The target is a HEPN domain-containing protein from Cupriavidus: MSVGALEILRCATVIAEAAHGEANFRSAISRSYYAAYHAAHAWHRALPVPGRANGRGDRHETLVSQLYHPGIRCGHPLYGRSIALARMLNRGRVLRLQADYRIGGEIDRAQMRRALANNARIVIRCQEQLDDMGDAMPDALAT

The starting binder is an antibody Fv: VH: QITLKESGPTLVKPTQTLTLTCTFSGFSLSTEDVIISWIRQPPGKALEWLASIDEDDDKFYNPSLKSRLTVTKDTSKNQVVLTMTNMDPVDTATYYCARMVSIEQAYWGQGTLVTVSS VL: DIQMTQSPSSLSTSVGDRVTITCRASQDVSFLLAWYQQKPGKAPKLLIYDASYLSSGVASRFSGSGSGTDFTFTISSLQPEDVATYFCQQYDNDILTFGQGTKLEIK

Predicted complex (target, then binder):
């Protein structure tokens, strides 16, 4: 599914490049976040042990919690990476909520650019890690 | 074991620039995905976040202080450096660096008291 | 940015008493809230993360609850070694903010 995430991100980038109004800014944010969520979810599922969820949230909050609380050992090379992804994904989640649901707010181009950059980094980092798992080195990123 | 140690001047005159260095042992900035934060605490007052730098060299600053702050990372020395310009007596505080990899594994330095006076 | 308001600012109570401290966020921070203990001259020590989870090695008399904007920290039975300042911290975004702290003393 990481291939699907890259394609969704590419579509969001096209929307962002052509964007001339707030509706397009909001759409680009929402699509790019969906790509980032999908990539991070696939990355997390590739871990040998799932992270812990707090059991009190929607699926986005659950994935953020699982990435923040890796089941792999704290000395594992991917421990810090899981938590870095948690920070980035939560940043994207908050920006997406503003884009989808903030009635009295105004979403500008700067916010769109920040969200897209954040979400693109998630997708790229997740794809790089999955590609690295194809090596003969540790199978800690089992898919 | 992971340790962080703040170093720099303990006395600074008003208008001078403060430079603080956080030196890490027990992990490598070049190989680990971490976020390093600078936080200060004026005597008897609340903690105040100043700046952070993450594994991608992205920098985040307290908006009220952003024009005075610079954070940089030197992975070859395993160090993070905070620079704060135009110091004032109200900036007198204990300055901490902290490794905030996870909430479960937050590591703080011992802190260094910086006094700003004539 | 997100403002964190703690209540009370100070508290004096007896060994064995139940202690309750509250923290309110100016906007929804989900479960992304931590509680710290700080003793004089020391760096803060993490007690609670994700609003309700004990950090490793932390005594079970400490607990946390809440989500969104309203959070509670509890010491079920105060011990002499619990004299400290306690504060909350949100990590829902990249601008970290701390509560102003609650100074806990024994009568």
């Amino acid at each position: 599914m990481s291939v699907g995430a890259l394609e969704i991100l590419r579509c969001a980038t096209v929307i962002a490049e052509a964007a001339h109004g707030e509706a397009n800014f909001r759409s680009a944010i929402s699509r790019s976040y969906y790509a980032a969520y999908h990539a991070a979810h696939a990355w997390h599922r590739a871990l040998p042990v799932p992270g812990r969820a707090n059991g009190r949230g929607d699926r986005h909050e659950t994935l953020v919690s699982q990435l923040y609380h890796p089941g792999i050992r704290c000395g594992h090379p991917l421990y810090g990476r899981s938590i870095a992804l948690a920070r980035m994904l939560n940043r994207g989640r908050v920006l997406r909520l503003q884009a989808d649901y903030r009635i009295g707010g105004e979403i500008d181009r700067a916010q769109m650019r920040r969200a897209l950059a954040n979400n693109a980094r998630i997708v790229i980092r997740c794809q790089e890690q999955l590609d690295d798992m194809g090596d003969a080195m540790p199978d800690a990123l089992a898919t | 074991q992971i340790t962080l140690k703040e170093s720099g001047p303990t006395l600074v005159k008003p208008t001078q620039t403060l430079t603080l260095t956080c030196t890490f042992s027990g992990f490598s900035l070049s190989t680990e995905d971490v976020i390093i934060s600078w936080i200060r605490q004026p005597p008897g007052k609340a903690l105040e976040w100043l700046a952070s730098i993450d594994e991608d060299d992205d920098k985040f600053y307290n908006p009220s202080l952003k024009s005075r702050l610079t954070v940089t990372k030197d992975t070859s020395k395993n160090q993070v450096v905070l620079t704060m310009t135009n110091m004032d007596p109200v900036d007198t505080a204990t300055y901490y660096c902290a490794r905030m990899v996870s909430i479960e594994q937050a590591y703080w330095g011992q802190g260094t008291l910086v006094t700003v006076s004539s | 940015d997100i403002q964190m308001t703690q209540s009370p600012s100070s508290l004096s109570t007896s060994v064995g008493d139940r202690v309750t401290i509250t923290c309110r966020a100016s906007q929804d921070v989900s479960f992304l809230l931590a509680w710290y203990q700080q003793k004089p001259g020391k760096a803060p020590k993490l007690l609670i993360y994700d609003a309700s989870y004990l950090s490793s090695g932390v005594a079970s008399r400490f607990s946390g609850s809440g989500s969104g904007t309203d959070f509670t920290f509890t010491i079920s039975s105060l011990q002499p070694e619990d004299v400290a300042t306690y504060f909350c911290q949100q990590y829902d975004n990249d601008i970290l903010t701390f509560g102003q702290g609650t100074k806990l003393e024994i009568k």

Numbering runs sequentially along each chain, not by an antibody scheme. The target's site is mostly helical and rich in positive charge, with Arg52, Arg81, Arg87, Arg91, Arg93, Arg121 and Arg125 alongside the rings of Tyr68 and His69. Nothing here is measured in a laboratory: structures and outcomes alike are computed.

## Round 1: Heavy-chain 58

What happens to binding with heavy-chain D58Q? It is predicted to rise, and this variant becomes the current lead. In CDR-H2, Asp58 forms a salt bridge with target Arg121, whereas neutral Gln58 makes a hydrogen bond to it. That exchange alone does not explain the gain.

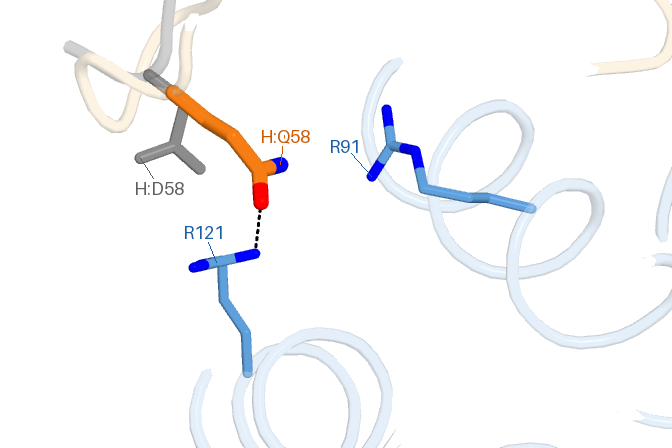
Heavy-chain D58Q, with the old side chain gray, the new one orange, and target Arg91 and Arg121 blue. These views use one predicted model apiece and draw its polar contacts as dashes; some don't hold up in repeat predictions, and the text doesn't count them.

## Round 2: Heavy-chain 54, light-chain 32 and 94

Would we miss a better binder by dropping heavy-chain D54L with light-chain L32K and D94A? No, predicted binding falls sharply. In the current lead, light-chain Leu32 rests against target Tyr68 and Asn90, light-chain Asp94 pairs with target Arg91, and heavy-chain Asp54 grazes target Arg87 and Arg91. The variant cannot be placed reliably, but removing two acids and adding a lysine plausibly suits these arginines poorly.

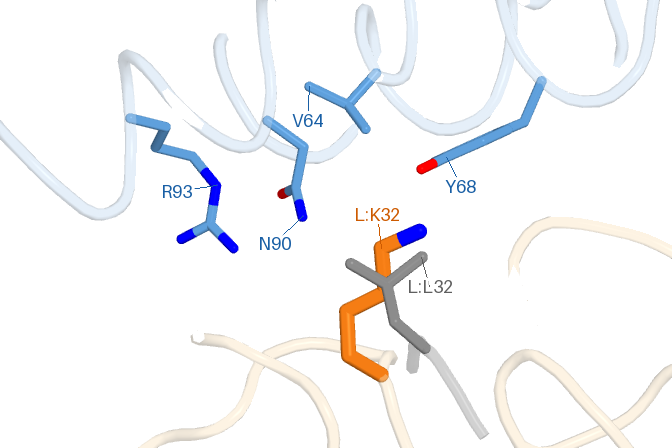
Light-chain L32K beside target Val64, Tyr68, Asn90 and Arg93.

## Round 3: Heavy-chain 56

Where does heavy-chain D56R stand against the current lead? Far behind in predicted binding. Asp56 in CDR-H2 forms salt bridges with target Arg121 and Arg125. No dependable complex emerges for the variant, probably because the new arginine repels both former partners.

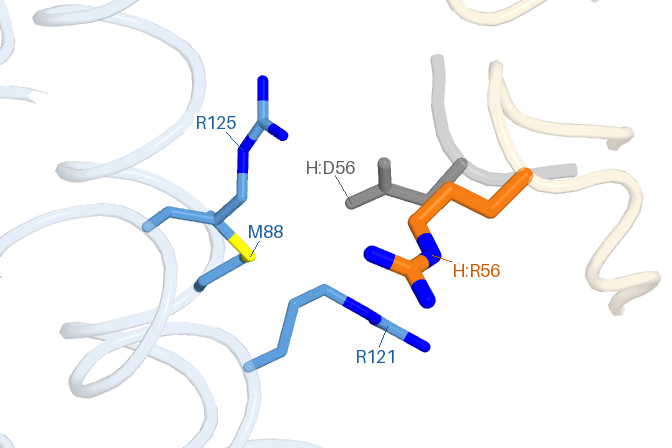
Heavy-chain D56R beside target Met88, Arg121 and Arg125.

## Round 4: Heavy-chain 56, light-chain 31 and 94

Does heavy-chain D56E with light-chain F31Y and D94E make a stronger binder? No, it is predicted to be much weaker. The two aspartates originally pair with target arginines, while light-chain Phe31 lies against target Asn54, Val64 and Ser65. Charge is preserved, so the longer acids or the added hydroxyl may fit badly, but the variant's placement is too uncertain to say.

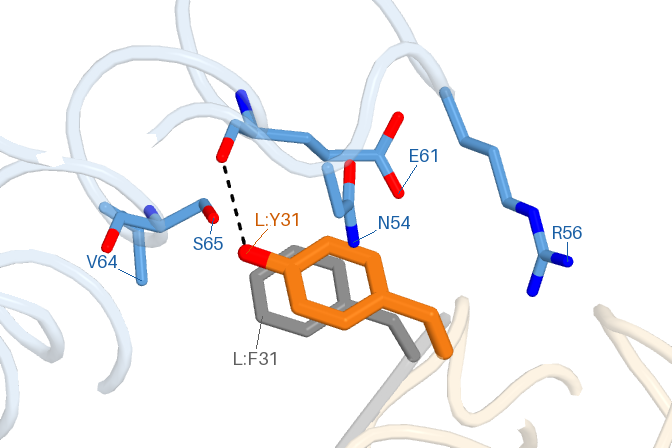
Light-chain F31Y beside target Asn54, Val64 and Ser65.

## Round 5: Heavy-chain 33 and 104, light-chain 30

How does binding respond to heavy-chain D33E and E104F with light-chain S30M? It is expected to decline. Heavy-chain Glu33 keeps the salt bridges to target Arg81 and Arg125, and heavy-chain Phe104 leans on target Tyr79, which the glutamate only brushes. Light-chain Met30 trades a hydrogen bond to target Glu61 for packing against Glu61 and Arg93, possibly a poor bargain among charged neighbours.

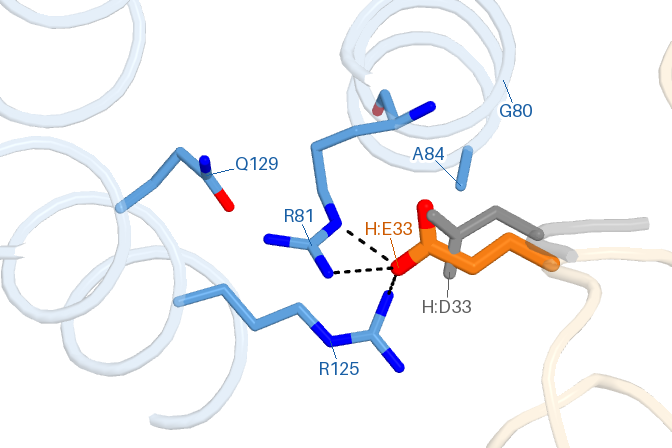
Heavy-chain D33E beside target Arg81, Ala84 and Arg125.

## Round 6: Heavy-chain 60, light-chain 92

If we discard heavy-chain F60Y with light-chain D92S, do we lose a better binder? No, modelled binding weakens. Heavy-chain Tyr60 keeps its ring against target Arg91 and adds a hydrogen bond. Light-chain Ser92 retains the backbone hydrogen bond to target Asn90 but loses the side-chain one and the salt bridge to Arg93, which may outweigh that addition.

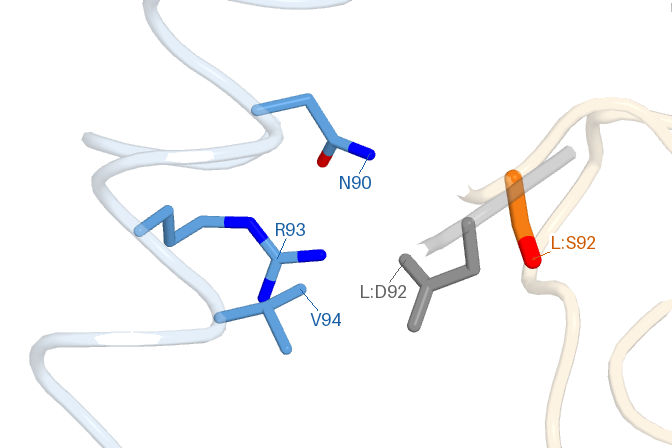
Light-chain D92S beside target Asn90, Arg93 and Val94.

## Round 7: Heavy-chain 55, light-chain 53

Where would you place heavy-chain E55V with light-chain Y53D? The prediction puts it far behind the current lead. Heavy-chain Glu55 pairs with target Arg87, while light-chain Tyr53 lies against target Arg52 and His69 and hydrogen-bonds to the Ala53 backbone. The new contacts are uncertain, and either the lost charge or the lost ring could be costly.

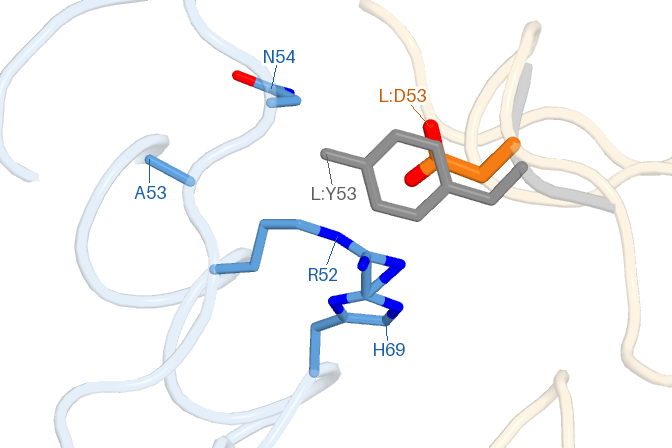
Light-chain Y53D, laid onto the earlier design's pose, beside target Arg52, Ala53 and His69.

## Round 8: Heavy-chain 55 and 103

Is the variant with heavy-chain E55W and I103P a stronger binder? No, it is computed to be weaker. Heavy-chain Trp55 settles against target Ala84 and Met88 but gives up the salt bridge to Arg87, a plausible cause. In CDR-H3, Pro103 makes no lasting contact, where isoleucine skims target His69 and Ile83.

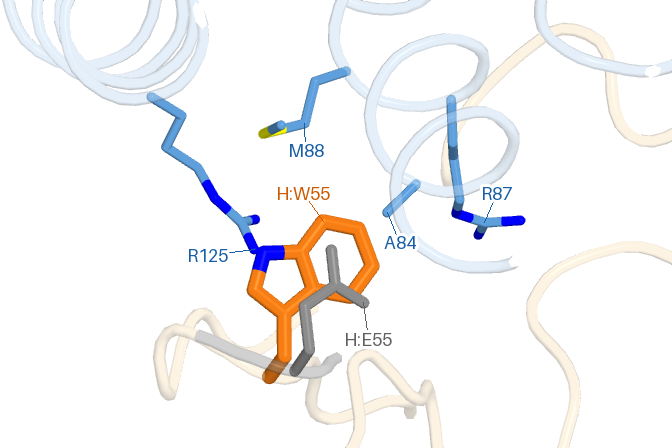
Heavy-chain E55W beside target Ala84, Arg87 and Met88.

## Round 9: Heavy-chain 58 and 104

What do heavy-chain Q58E and E104Y do to binding? They are predicted to lower it. Heavy-chain Glu58 turns the hydrogen bond with target Arg121 back into a salt bridge. Heavy-chain Tyr104, replacing a scarcely engaged glutamate, meets target His69 and hydrogen-bonds to Tyr79 and the Tyr68 backbone. These richer contacts do not explain the loss, although it echoes round 1's preference for glutamine over an acid.

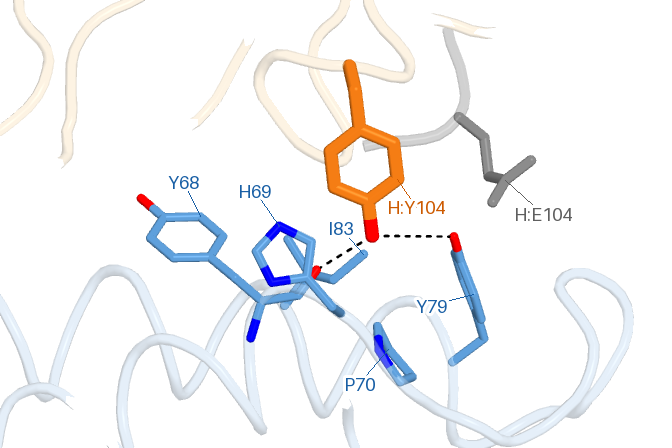
Heavy-chain E104Y, with the old binder laid onto the new pose, beside target Tyr68, His69 and Tyr79.

## Round 10: Light-chain 31

Would passing over light-chain F31H cost us a better binder? No, predicted binding is about the same, and the current lead stays. In CDR-L1, His31 keeps phenylalanine's contact with target Asn54 but loses those with Val64 and Ser65, suggesting that these two contribute little.

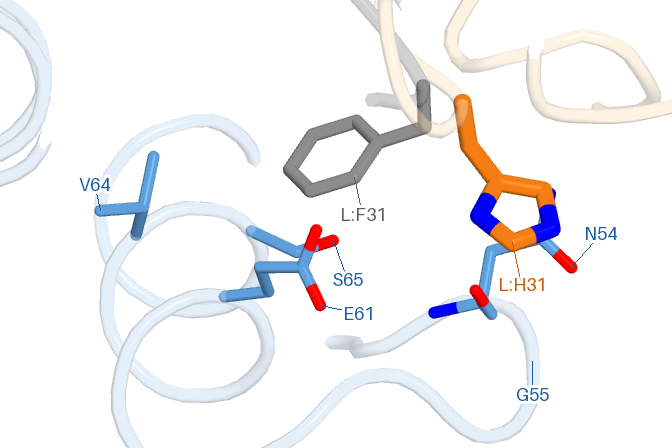
Light-chain F31H beside target Asn54, Val64 and Ser65.

## Round 11: Heavy-chain 35 and 103

How does heavy-chain I35G with I103T compare with the current lead? It trails far behind in modelled binding. In CDR-H1, Ile35 packs against target Arg87, which glycine hardly reaches. Heavy-chain Thr103 loses isoleucine's faint contacts with target His69 and Ile83. Lost support for Arg87 seems the likelier cause, though neither substitution is tested alone.

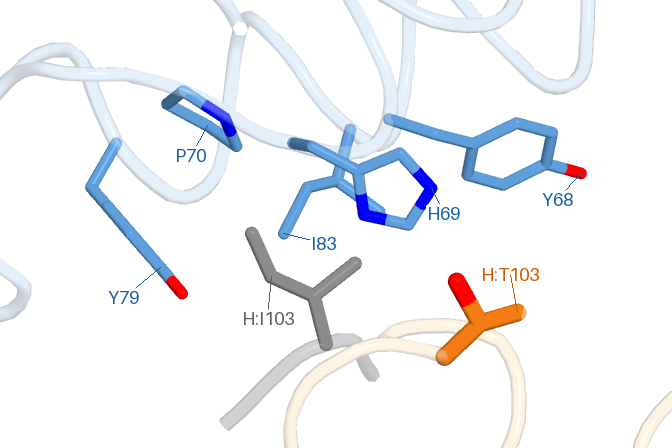
Heavy-chain I103T beside target Tyr68, His69 and Ile83.

## Round 12: Heavy-chain 33 and 103

Do heavy-chain D33E and I103N give a stronger binder? No, it is expected to bind about as well, and neither is kept. Heavy-chain Glu33 preserves the salt bridges to target Arg81 and Arg125, while heavy-chain Asn103 meets target Ile83 more fully than isoleucine does. Largely unchanged pairing fits the level result.

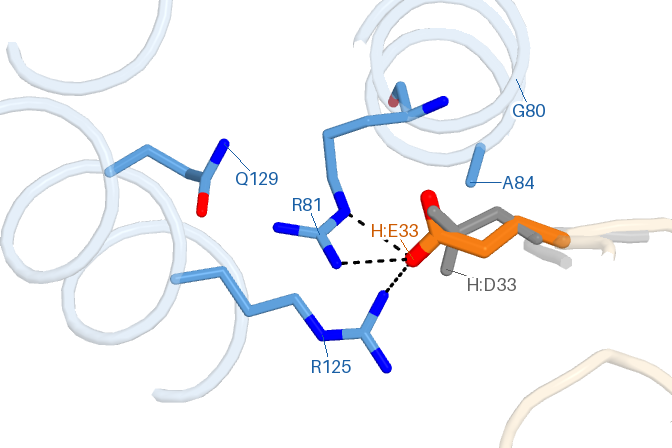
Heavy-chain D33E beside target Gly80, Arg81 and Arg125.

## Round 13: Heavy-chain 33

What happens to binding with heavy-chain D33G? It is predicted to stay put, so the current lead stands. Glycine gives up the salt bridges to target Arg81 and Arg125, but its backbone hydrogen-bonds to target Arg87. Neighbouring heavy-chain Glu32 takes over the pairing with Arg81, which may compensate.

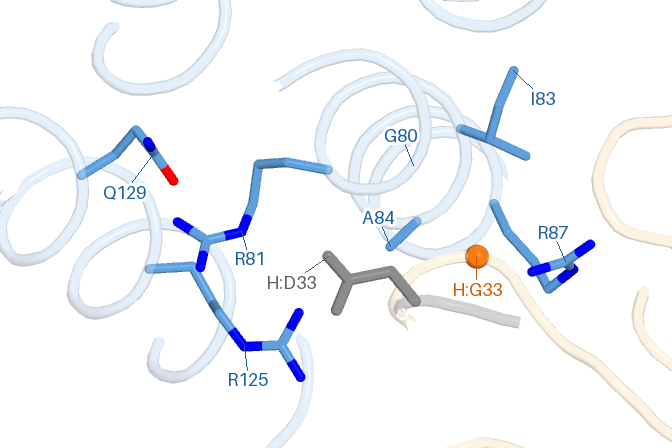
Heavy-chain D33G beside target Arg81, Arg87 and Arg125.

## Round 14: Heavy-chain 32, light-chain 92

Would dropping heavy-chain E32D with light-chain D92N mean missing a better binder? Yes, predicted binding improves, and both join the current lead. Light-chain Asn92 keeps its hydrogen bonds to target Asn90 and replaces the Arg93 salt bridge with a hydrogen bond, a link that serine lacks in round 6. Heavy-chain position 32 has no stable contact before or after, while heavy-chain Glu104 gains a salt bridge to target Arg52. Neither substitution can take sole credit.

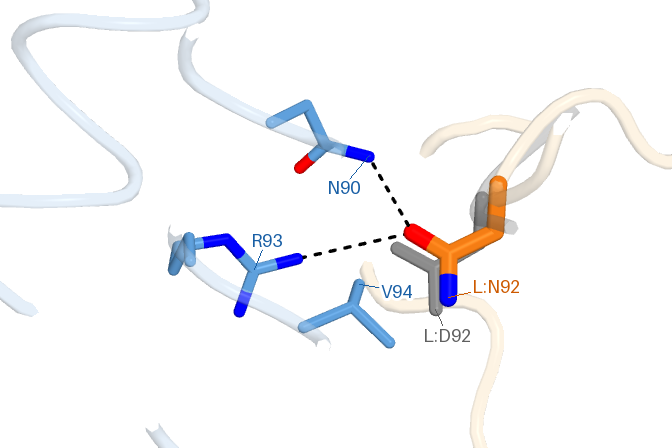
Light-chain D92N beside target Asn90, Arg93 and Val94.

## Round 15: Heavy-chain 34 and 35

Where does heavy-chain V34Q with I35K stand? Far behind the current lead, by prediction. Heavy-chain Gln34 loses valine's slight touch on target Arg87, and heavy-chain Lys35 replaces isoleucine's packing with a glancing contact, perhaps through repulsion. Heavy-chain Asp33 also loses its salt bridges to target Arg81 and Arg125, although heavy-chain Asp32 picks up the former.

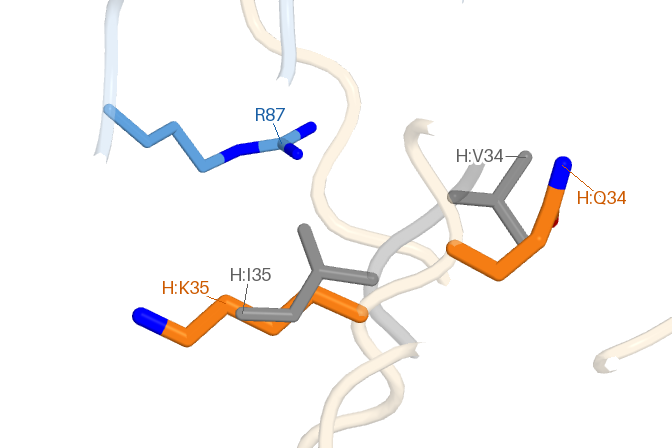
Heavy-chain I35K and V34Q beside target Arg87.

## Round 16: Heavy-chain 33, 101 and 103

Is the variant with heavy-chain D33G, V101G and I103P a stronger binder? Yes, it is predicted to be stronger and becomes the current lead. Heavy-chain Pro103 nestles against target Tyr68 and His69, where isoleucine only grazes Ile83. Both glycines touch the target lightly. Heavy-chain position 33 loses its salt bridges, but neighbouring Asp32 pairs with target Arg81, while heavy-chain Ile35 stops packing against target Arg87.

Proline makes no such contact in round 8, so replacing the unengaged heavy-chain Val101 with flexible glycine may let CDR-H3 settle differently, though no variant isolates this.

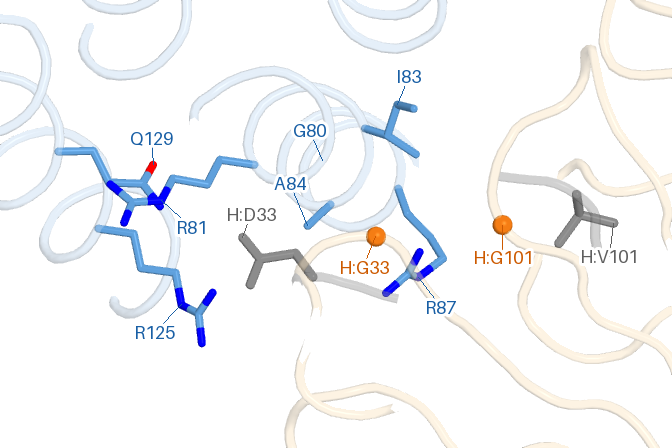
Heavy-chain D33G and V101G beside target Arg81, Ile83, Ala84 and Arg87.

## What the target wants

The best design carries heavy-chain E32D, D33G, D58Q, V101G and I103P with light-chain D92N, and is predicted to bind far better than the start: VH: QITLKESGPTLVKPTQTLTLTCTFSGFSLSTDGVIISWIRQPPGKALEWLASIDEDDQKFYNPSLKSRLTVTKDTSKNQVVLTMTNMDPVDTATYYCARMGSPEQAYWGQGTLVTVSS VL: DIQMTQSPSSLSTSVGDRVTITCRASQDVSFLLAWYQQKPGKAPKLLIYDASYLSSGVASRFSGSGSGTDFTFTISSLQPEDVATYFCQQYNNDILTFGQGTKLEIK

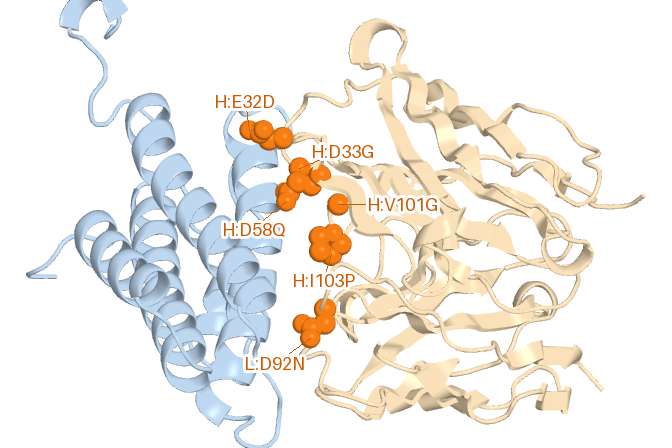
The final complex, with the target pale blue, the binder pale orange, and side chains that differ from the start as orange spheres.

The predictions favor acids facing the target's arginines: heavy-chain Asp32 at Arg81, heavy-chain Asp54 and Glu55 at Arg87, heavy-chain Asp56 at Arg121 and Arg125, and light-chain Asp94 at Arg91. Yet more salt bridges are not always better, since neutral amides do well at heavy-chain 58 and light-chain 92.

Around target Arg52, Tyr68 and His69, they favor rings and nonpolar side chains: light-chain Leu32, Tyr49 and Tyr53, and heavy-chain Pro103 accompanied by glycines at 33 and 101.

They argue most directly against a positive charge at heavy-chain 56. On the less certain evidence of combined substitutions, they also discourage hydrophobic residues at heavy-chain 55, glycine or lysine at heavy-chain 35, aromatics at heavy-chain 104, and replacing light-chain Asp94.